Mutating a minibinder against a MarR-type protein from Pusillimonas

The target is an HTH marR-type domain-containing protein from Pusillimonas, possibly one domain of the full protein.

Target sequence: MKLDSIFDIYGSPGYLLRRGGQFVTSIFEGLATDAKVTTGQMTVLLAIYFEPGLQQLELASRLNWDEATMGGMIKRLESSGYIERRSSTRSSRGRQIYLTEEGLHLYKKIRPKILQTQRKLLKNLSTEEASTLLFLLSKLLNIETPHFTPETSKAKKSNGK

Starting design: SEEERIEEELEEAREEYEEGKITADELVRRYEEAADRMSELAAERLKEIEEAALRFPPPEPERAELLEEVRREYRARLMNILWKAYRLMAEAD

Predicted complex (target, then binder):
Amino acid sequence: MKLDSIFDIYGSPGYLLRRGGQFVTSIFEGLATDAKVTTGQMTVLLAIYFEPGLQQLELASRLNWDEATMGGMIKRLESSGYIERRSSTRSSRGRQIYLTEEGLHLYKKIRPKILQTQRKLLKNLSTEEASTLLFLLSKLLNIETPHFTPETSKAKKSNGK
Amino acid sequence: SEEERIEEELEEAREEYEEGKITADELVRRYEEAADRMSELAAERLKEIEEAALRFPPPEPERAELLEEVRREYRARLMNILWKAYRLMAEAD
Repeated sequence: MKLDSIFDIYGSPGYLLRRGGQFVTSIFEGLATDAKVTTGQMTVLLAIYFEPGLQQLELASRLNWDEATMGGMIKRLESSGYIERRSSTRSSRGRQIYLTEEGLHLYKKIRPKILQTQRKLLKNLSTEEASTLLFLLSKLLNIETPHFTPETSKAKKSNGK
Repeated sequence: SEEERIEEELEEAREEYEEGKITADELVRRYEEAADRMSELAAERLKEIEEAALRFPPPEPERAELLEEVRREYRARLMNILWKAYRLMAEAD
């Protein structure tokens, strides 16, 4: 895509992605006013829930955070009792990171608000449009995620039985 | 495997919901419980692989590839479960 004028910026993918990120954060913060977690803390807890056992550097890479920011976040989450580091033989930065029981409990407490945030984020889209958006965003970010398309070829009435 | 059993239980729960035997709220709760079980299985498996690697270390690139492949598989299973729960909640609205 070419930007030939200042007015093209408002339609640019980069601008729209930044605005989308601000939009989802605003929605979550409006819904989770009673939770004692920031959006950043929730993001890291989610990453650990989906991929247990990552090292600090790997988490930083997954979230595209700089190492200092991730280091500070990990330290705060650990001191709050929400995560633990494991490994008998490595430096603290090389240790694998897991949720504690308290961390999992916190995630489960805020999970309804996380899901409601997704519904509000996508409210102006059909189910098919939302599935397409998820597919395209995953491709753009070079990450793998399930596609919820109805055309799976493994229907019960498949040919060749 | 325990992962396949979890997914089979969700298929059965979905059938029960479609037959009117359980509510949408109950099905969502079962999806959420399945996701938690799957996350715990992932943590257990990754700990086992690292423990084994400490005893019989594979070459570093091979070890890193194995761990990433396992994480990728569990992440895909988790995302599938939670995305289905999200769709169910959206349809109930």

The starting design is a helical minibinder of 93 residues. Its second helix runs past target Tyr49, Pro52, Tyr98, Lys108 and Arg111. Its third helix crosses target Phe50 and Glu51 and continues toward Leu115, Arg119 and Leu134. Nothing here comes from measurement: every structure and outcome is computed.

Each trial makes one mutation in the binder and is compared with the parent sequence, the best design up to that point.

Trial 1. Binder Asp36, in the second helix, hydrogen-bonds to target Tyr49 and forms salt bridges with Lys108 and Arg111. What is the expected binding outcome of Asp36Glu?

Prediction: Probably greatly diminished binding. Glu36 keeps only the Arg111 salt bridge, the binder shifts, and Ala42 and Ala43 come away from target Pro52. The charge is unchanged, so the extra methylene is the likely problem.

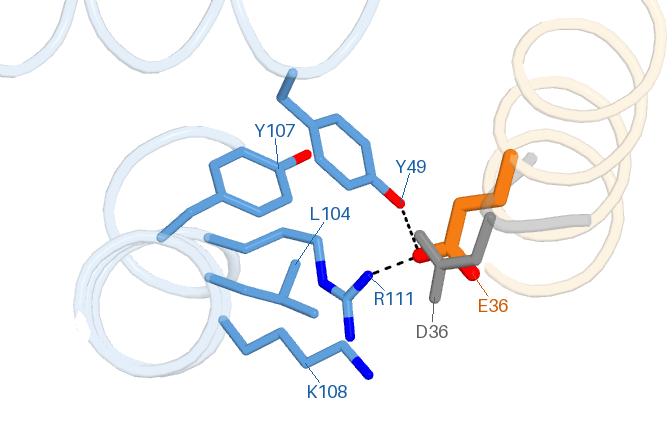
Asp36Glu with target Tyr49, Lys108 and Arg111; close-ups show the old side chain in gray, the new in orange and target residues in blue. Each close-up shows one of several predicted models, with close polar atoms joined by dashes; the text follows the consensus of the predictions, so the two can differ.

Trial 2. Binder Lys47, further along that helix, lies against target Tyr98 and the like-charged Arg86. Is this binder improved by Lys47Arg?

Prediction: It appears not; little changes. Arg47 touches the same residues. Both side chains are long and positive, so any repulsion presumably remains.

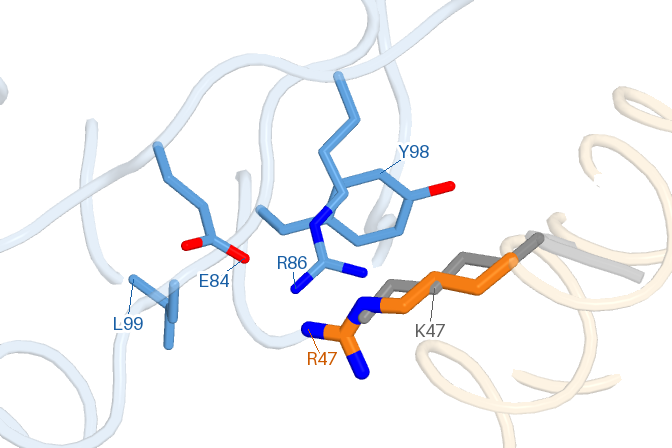
Lys47Arg with target Glu84, Arg86 and Tyr98.

Trial 3. Binder Asp36 links target Tyr49 with Lys108 and Arg111. Does the Asp36Gln variant enhance binding to the target?

Prediction: No, it reduces binding. Gln36 hydrogen-bonds to Tyr49 but forms no salt bridges, and the binder shifts again. Glutamate and glutamine both extend the side chain and both lose ground, suggesting that aspartate's short reach matters.

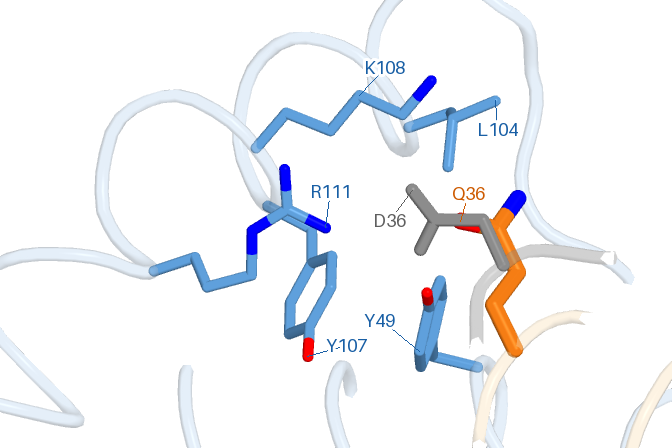
Asp36Gln with target Tyr49, Lys108 and Arg111.

Trial 4. Binder Arg63, early in the third helix, has no lasting contact with the target. Is the Arg63Leu variant going to bind the target worse?

Prediction: No, better. Leu63 only grazes target Arg93, while binder Pro57 comes to rest against target Arg90. Removing a positive charge near these arginines may ease repulsion. Arg63Leu enters the parent sequence.

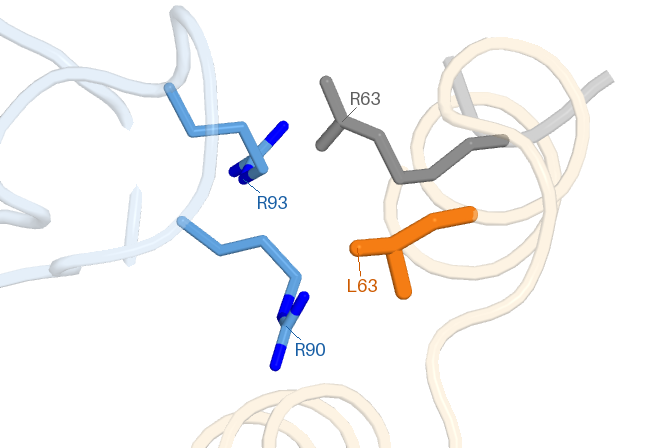
Arg63Leu with target Arg90 and Arg93.

Trial 5. Binder Glu32, in the second helix, lies against target Arg111 and forms a salt bridge with it. What is the expected binding outcome of Glu32Leu?

Prediction: Probably improved binding. Leu32 gives up the salt bridge but touches both Arg111 and target Leu115. Arginine has a hydrocarbon stem, and covering it may be worth more than pairing with its charge. Binder Pro58 and Glu60 also engage target Arg90. Glu32Leu is carried forward.

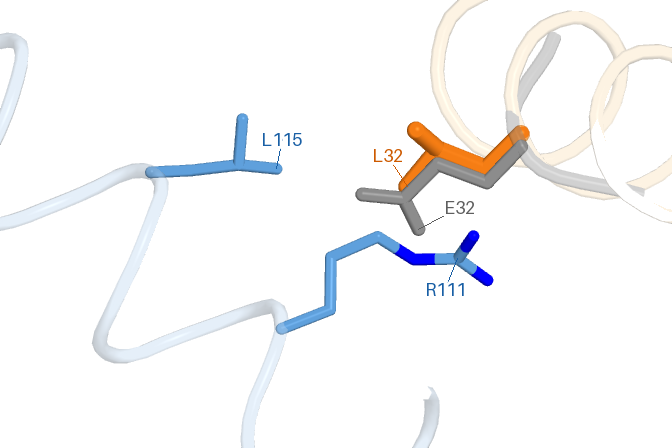
Glu32Leu with target Arg111 and Leu115.

Trial 6. Binder Leu46, in the second helix, rests on target Pro52. Is this binder improved by Leu46Ile?

Prediction: It appears not; binding stays about the same. Ile46 brushes target Pro52, Gly53, Gln96 and Tyr98. Several light contacts may substitute for a firmer one.

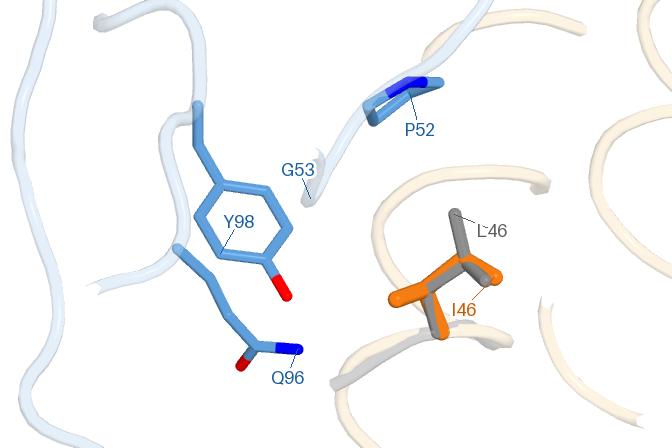
Leu46Ile with target Pro52, Gly53, Gln96 and Tyr98.

Trial 7. Binder Ala35, in the second helix, hydrogen-bonds through its backbone to target Tyr49. Does the Ala35Ile variant enhance binding?

Prediction: No, it reduces binding sharply. Ile35 reaches target Phe50, but the binder shifts, and hydrogen bonds from its residues 35, 36 and 39 to Tyr49 disappear. The branched side chain probably crowds a place where the helix must approach closely.

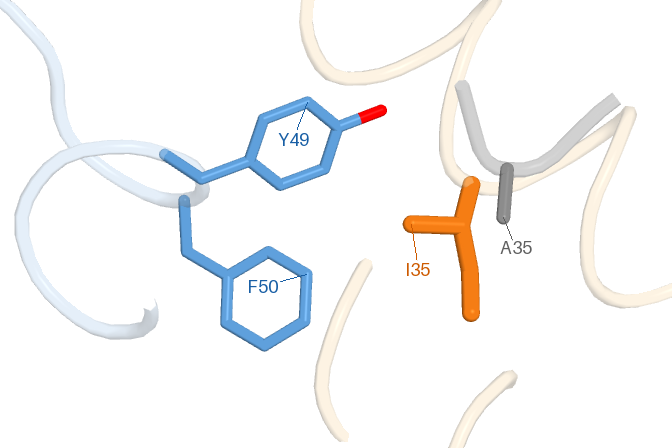
Ala35Ile with target Tyr49 and Phe50.

Trial 8. In the current parent sequence, binder Leu63 sits against target Arg90. Is the Leu63Gln variant going to bind worse?

Prediction: No, about equally. Gln63 makes no lasting contact, so leucine's packing seems dispensable. This supports the idea that trial 4 gained mainly by removing arginine's charge. Leucine stays.

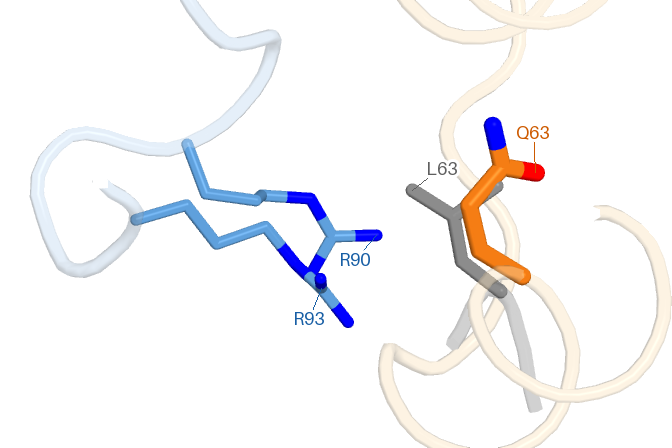
Leu63Gln with target Arg90 and Arg93.

Trial 9. Binder Leu32 covers parts of target Arg111 and Leu115. What is the expected binding outcome of Leu32Asp?

Prediction: Probably diminished binding. Asp32 forms a salt bridge with Arg111 but misses Leu115. Both acids tried here pair with the arginine and both trail leucine, suggesting a preference for a nonpolar side chain.

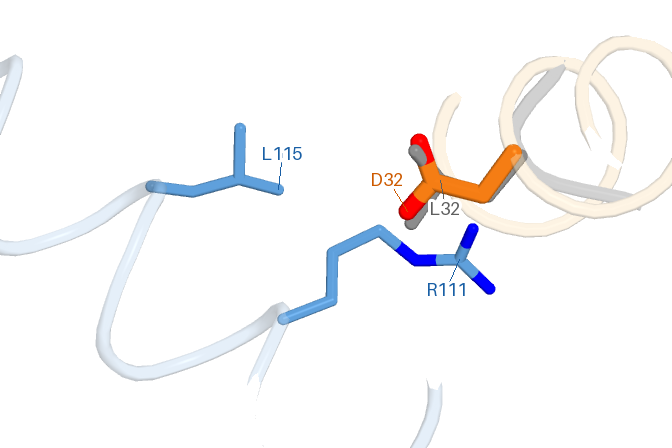
Leu32Asp with target Arg111 and Leu115.

Trial 10. Binder Tyr86, late in the third helix, lies across target Gln118, Arg119 and Leu122. Is this binder improved by Tyr86Ile?

Prediction: It appears not; the result is much the same. Ile86 touches target Leu115 and Gln118, and binder Trp83 takes up contact with Leu122, perhaps compensating for the missing ring.

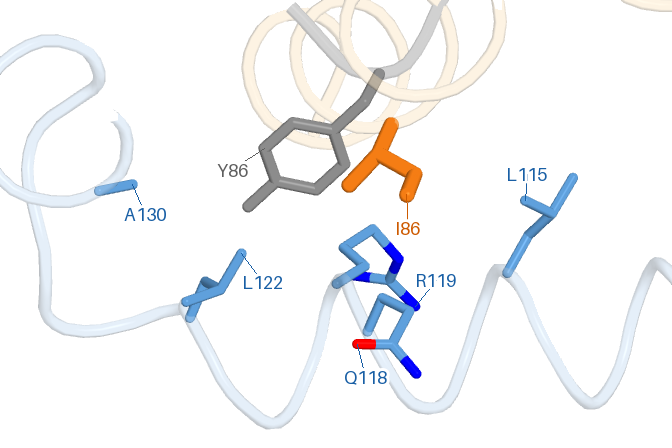
Tyr86Ile with target Leu115, Gln118, Arg119 and Leu122.

Trial 11. Binder Ala64, early in the third helix, makes no consistent target contact. Does the Ala64Tyr variant enhance binding?

Prediction: No, binding is essentially unaltered. Tyr64 meets target Arg93, but binder Pro58 and Glu60 lose their bonds to target Arg90. The gain and losses may cancel.

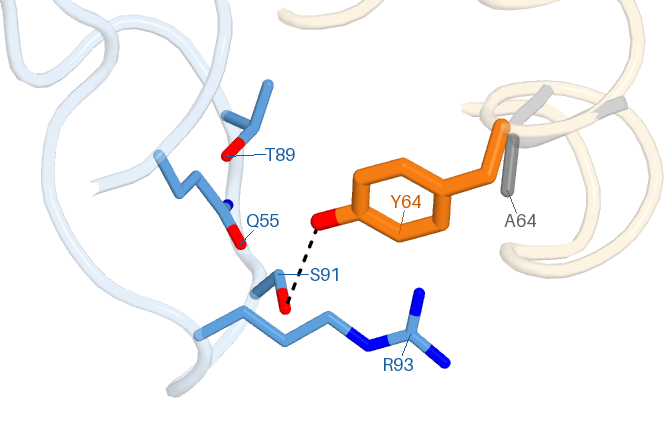
Ala64Tyr with target Thr89, Ser91 and Arg93.

Trial 12. Binder Ala76, midway along the third helix, touches target Pro146. Is the Ala76Gly variant going to bind worse?

Prediction: No, about equally. Gly76 loses the contact, while binder Met79 picks up Pro146. The alanine methyl group apparently contributes little.

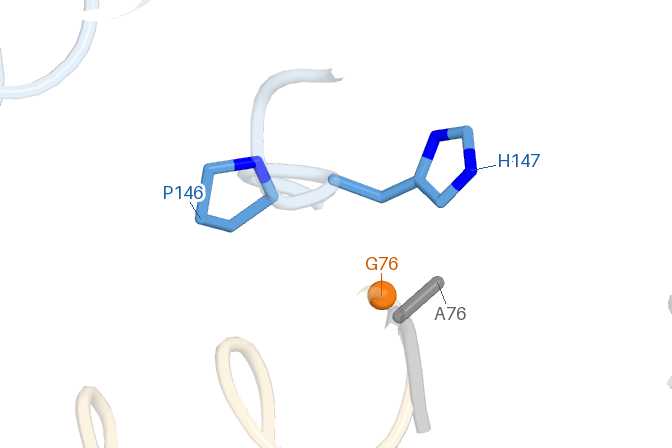
Ala76Gly with target Pro146 and His147.

Trial 13. Binder Arg71, in the third helix, lies against target Glu51 and Leu54 and hydrogen-bonds to the backbone of Pro52 and Gly53, close to the like-charged Arg62. What is the expected binding outcome of Arg71His?

Prediction: Probably much weaker binding. His71 keeps the packing and the Pro52 bond but loses the Gly53 bond, and binder Leu46 leaves Pro52. Arginine's length and multiple hydrogen-bond donors likely secure this loop in a way histidine cannot.

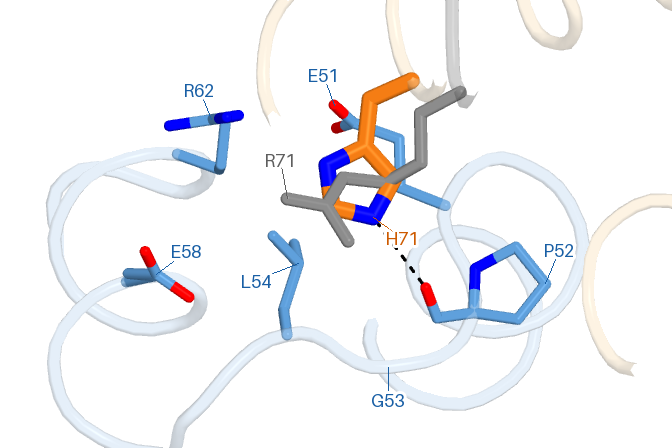
Arg71His with target Glu51, Pro52, Gly53, Leu54 and Arg62.

Trial 14. Binder Pro59, in the loop before the third helix, just brushes target Arg90. Is this binder improved by Pro59Leu?

Prediction: It appears not; there is no clear change. Leu59 is equally peripheral, which probably explains the tolerance.

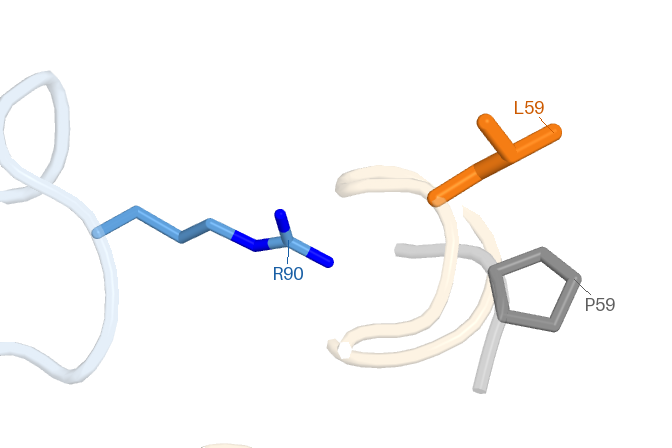
Pro59Leu with target Arg90.

Trial 15. Binder Tyr86 spans target Gln118, Arg119 and Leu122. Does the Tyr86Val variant enhance binding?

Prediction: No, binding is about the same. Val86 touches only Gln118, and binder Trp83 again reaches target Leu122. As with isoleucine, a smaller nonpolar group seems an even trade.

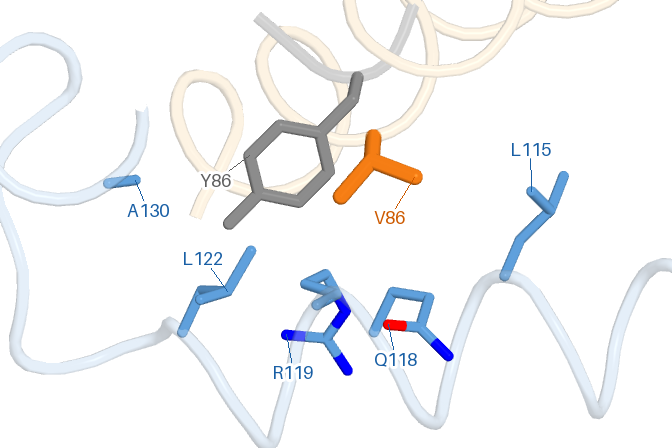
Tyr86Val with target Gln118, Arg119 and Leu122.

Trial 16. Binder Tyr86 contacts the same stretch of target helix without hydrogen-bonding to it. Is the Tyr86Asn variant going to bind worse?

Prediction: No, better. Asn86 nestles against target Leu115 and Arg119, hydrogen-bonding to the former's backbone and to the latter. Binder Arg87 gains a hydrogen bond to target Thr127, although binder Leu32 loses touch with Leu115. Since isoleucine and valine bring no gain, the amide's hydrogen bonds are a likelier cause than smaller size alone. Tyr86Asn joins the parent sequence.

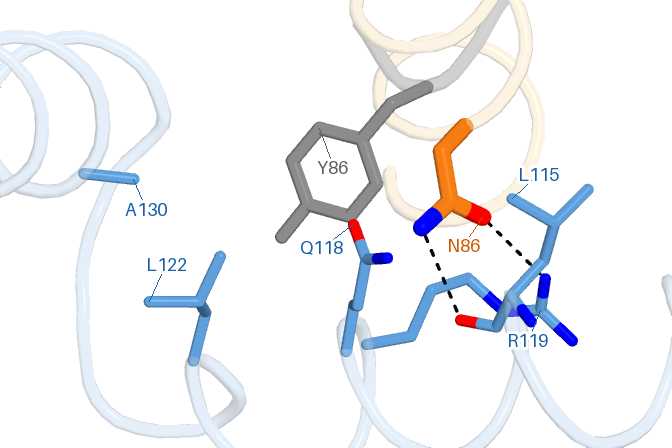
Tyr86Asn with target Leu115, Gln118 and Arg119.

Trial 17. Binder Lys84, in the third helix, makes glancing contact with target Glu151. What is the expected binding outcome of Lys84Val?

Prediction: Probably unchanged binding. Val84 has no persistent target contact, suggesting that the lysine adds little despite the opposite charge nearby.

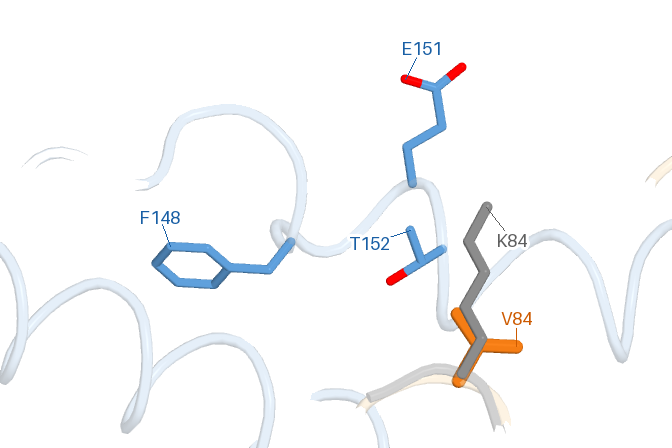
Lys84Val with target Phe148, Glu151 and Thr152.

The best design combines Glu32Leu, Arg63Leu and Tyr86Asn. It is predicted to bind far better than the starting design, with a confidently modelled interface.

Final design: SEEERIEEELEEAREEYEEGKITADELVRRYLEAADRMSELAAERLKEIEEAALRFPPPEPELAELLEEVRREYRARLMNILWKANRLMAEAD

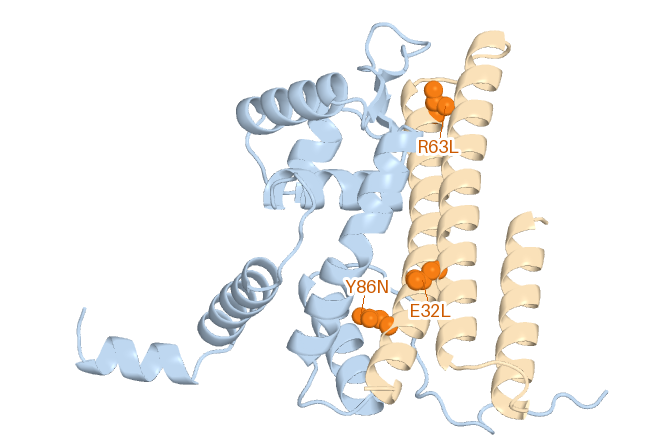
The final complex, with the target in pale blue, the binder in pale orange and the mutated side chains as orange spheres.

The predictions favor a binder that fits closely around target Tyr49 to Gly53. That means a small residue at binder position 35, aspartate at 36 to connect target Tyr49, Lys108 and Arg111, and arginine at 71 to hold the backbone of target Pro52 and Gly53. Binder Leu78, Met79 and Leu82 cover target Phe50, and binder Trp83 meets target Leu122, Leu134 and Phe148, though no trial tests these binder residues.

Around that core, the predictions favor leucine at binder position 32 against target Arg111, an uncharged residue at 63 near target Arg90 and Arg93, and asparagine at 86 to hydrogen-bond with target Leu115 and Arg119. Binder positions 46, 47, 59, 64, 76 and 84 tolerate the mutations tried. The choices to avoid are branched bulk at 35, a longer side chain at 36, histidine at 71, an acid at 32 and arginine at 63.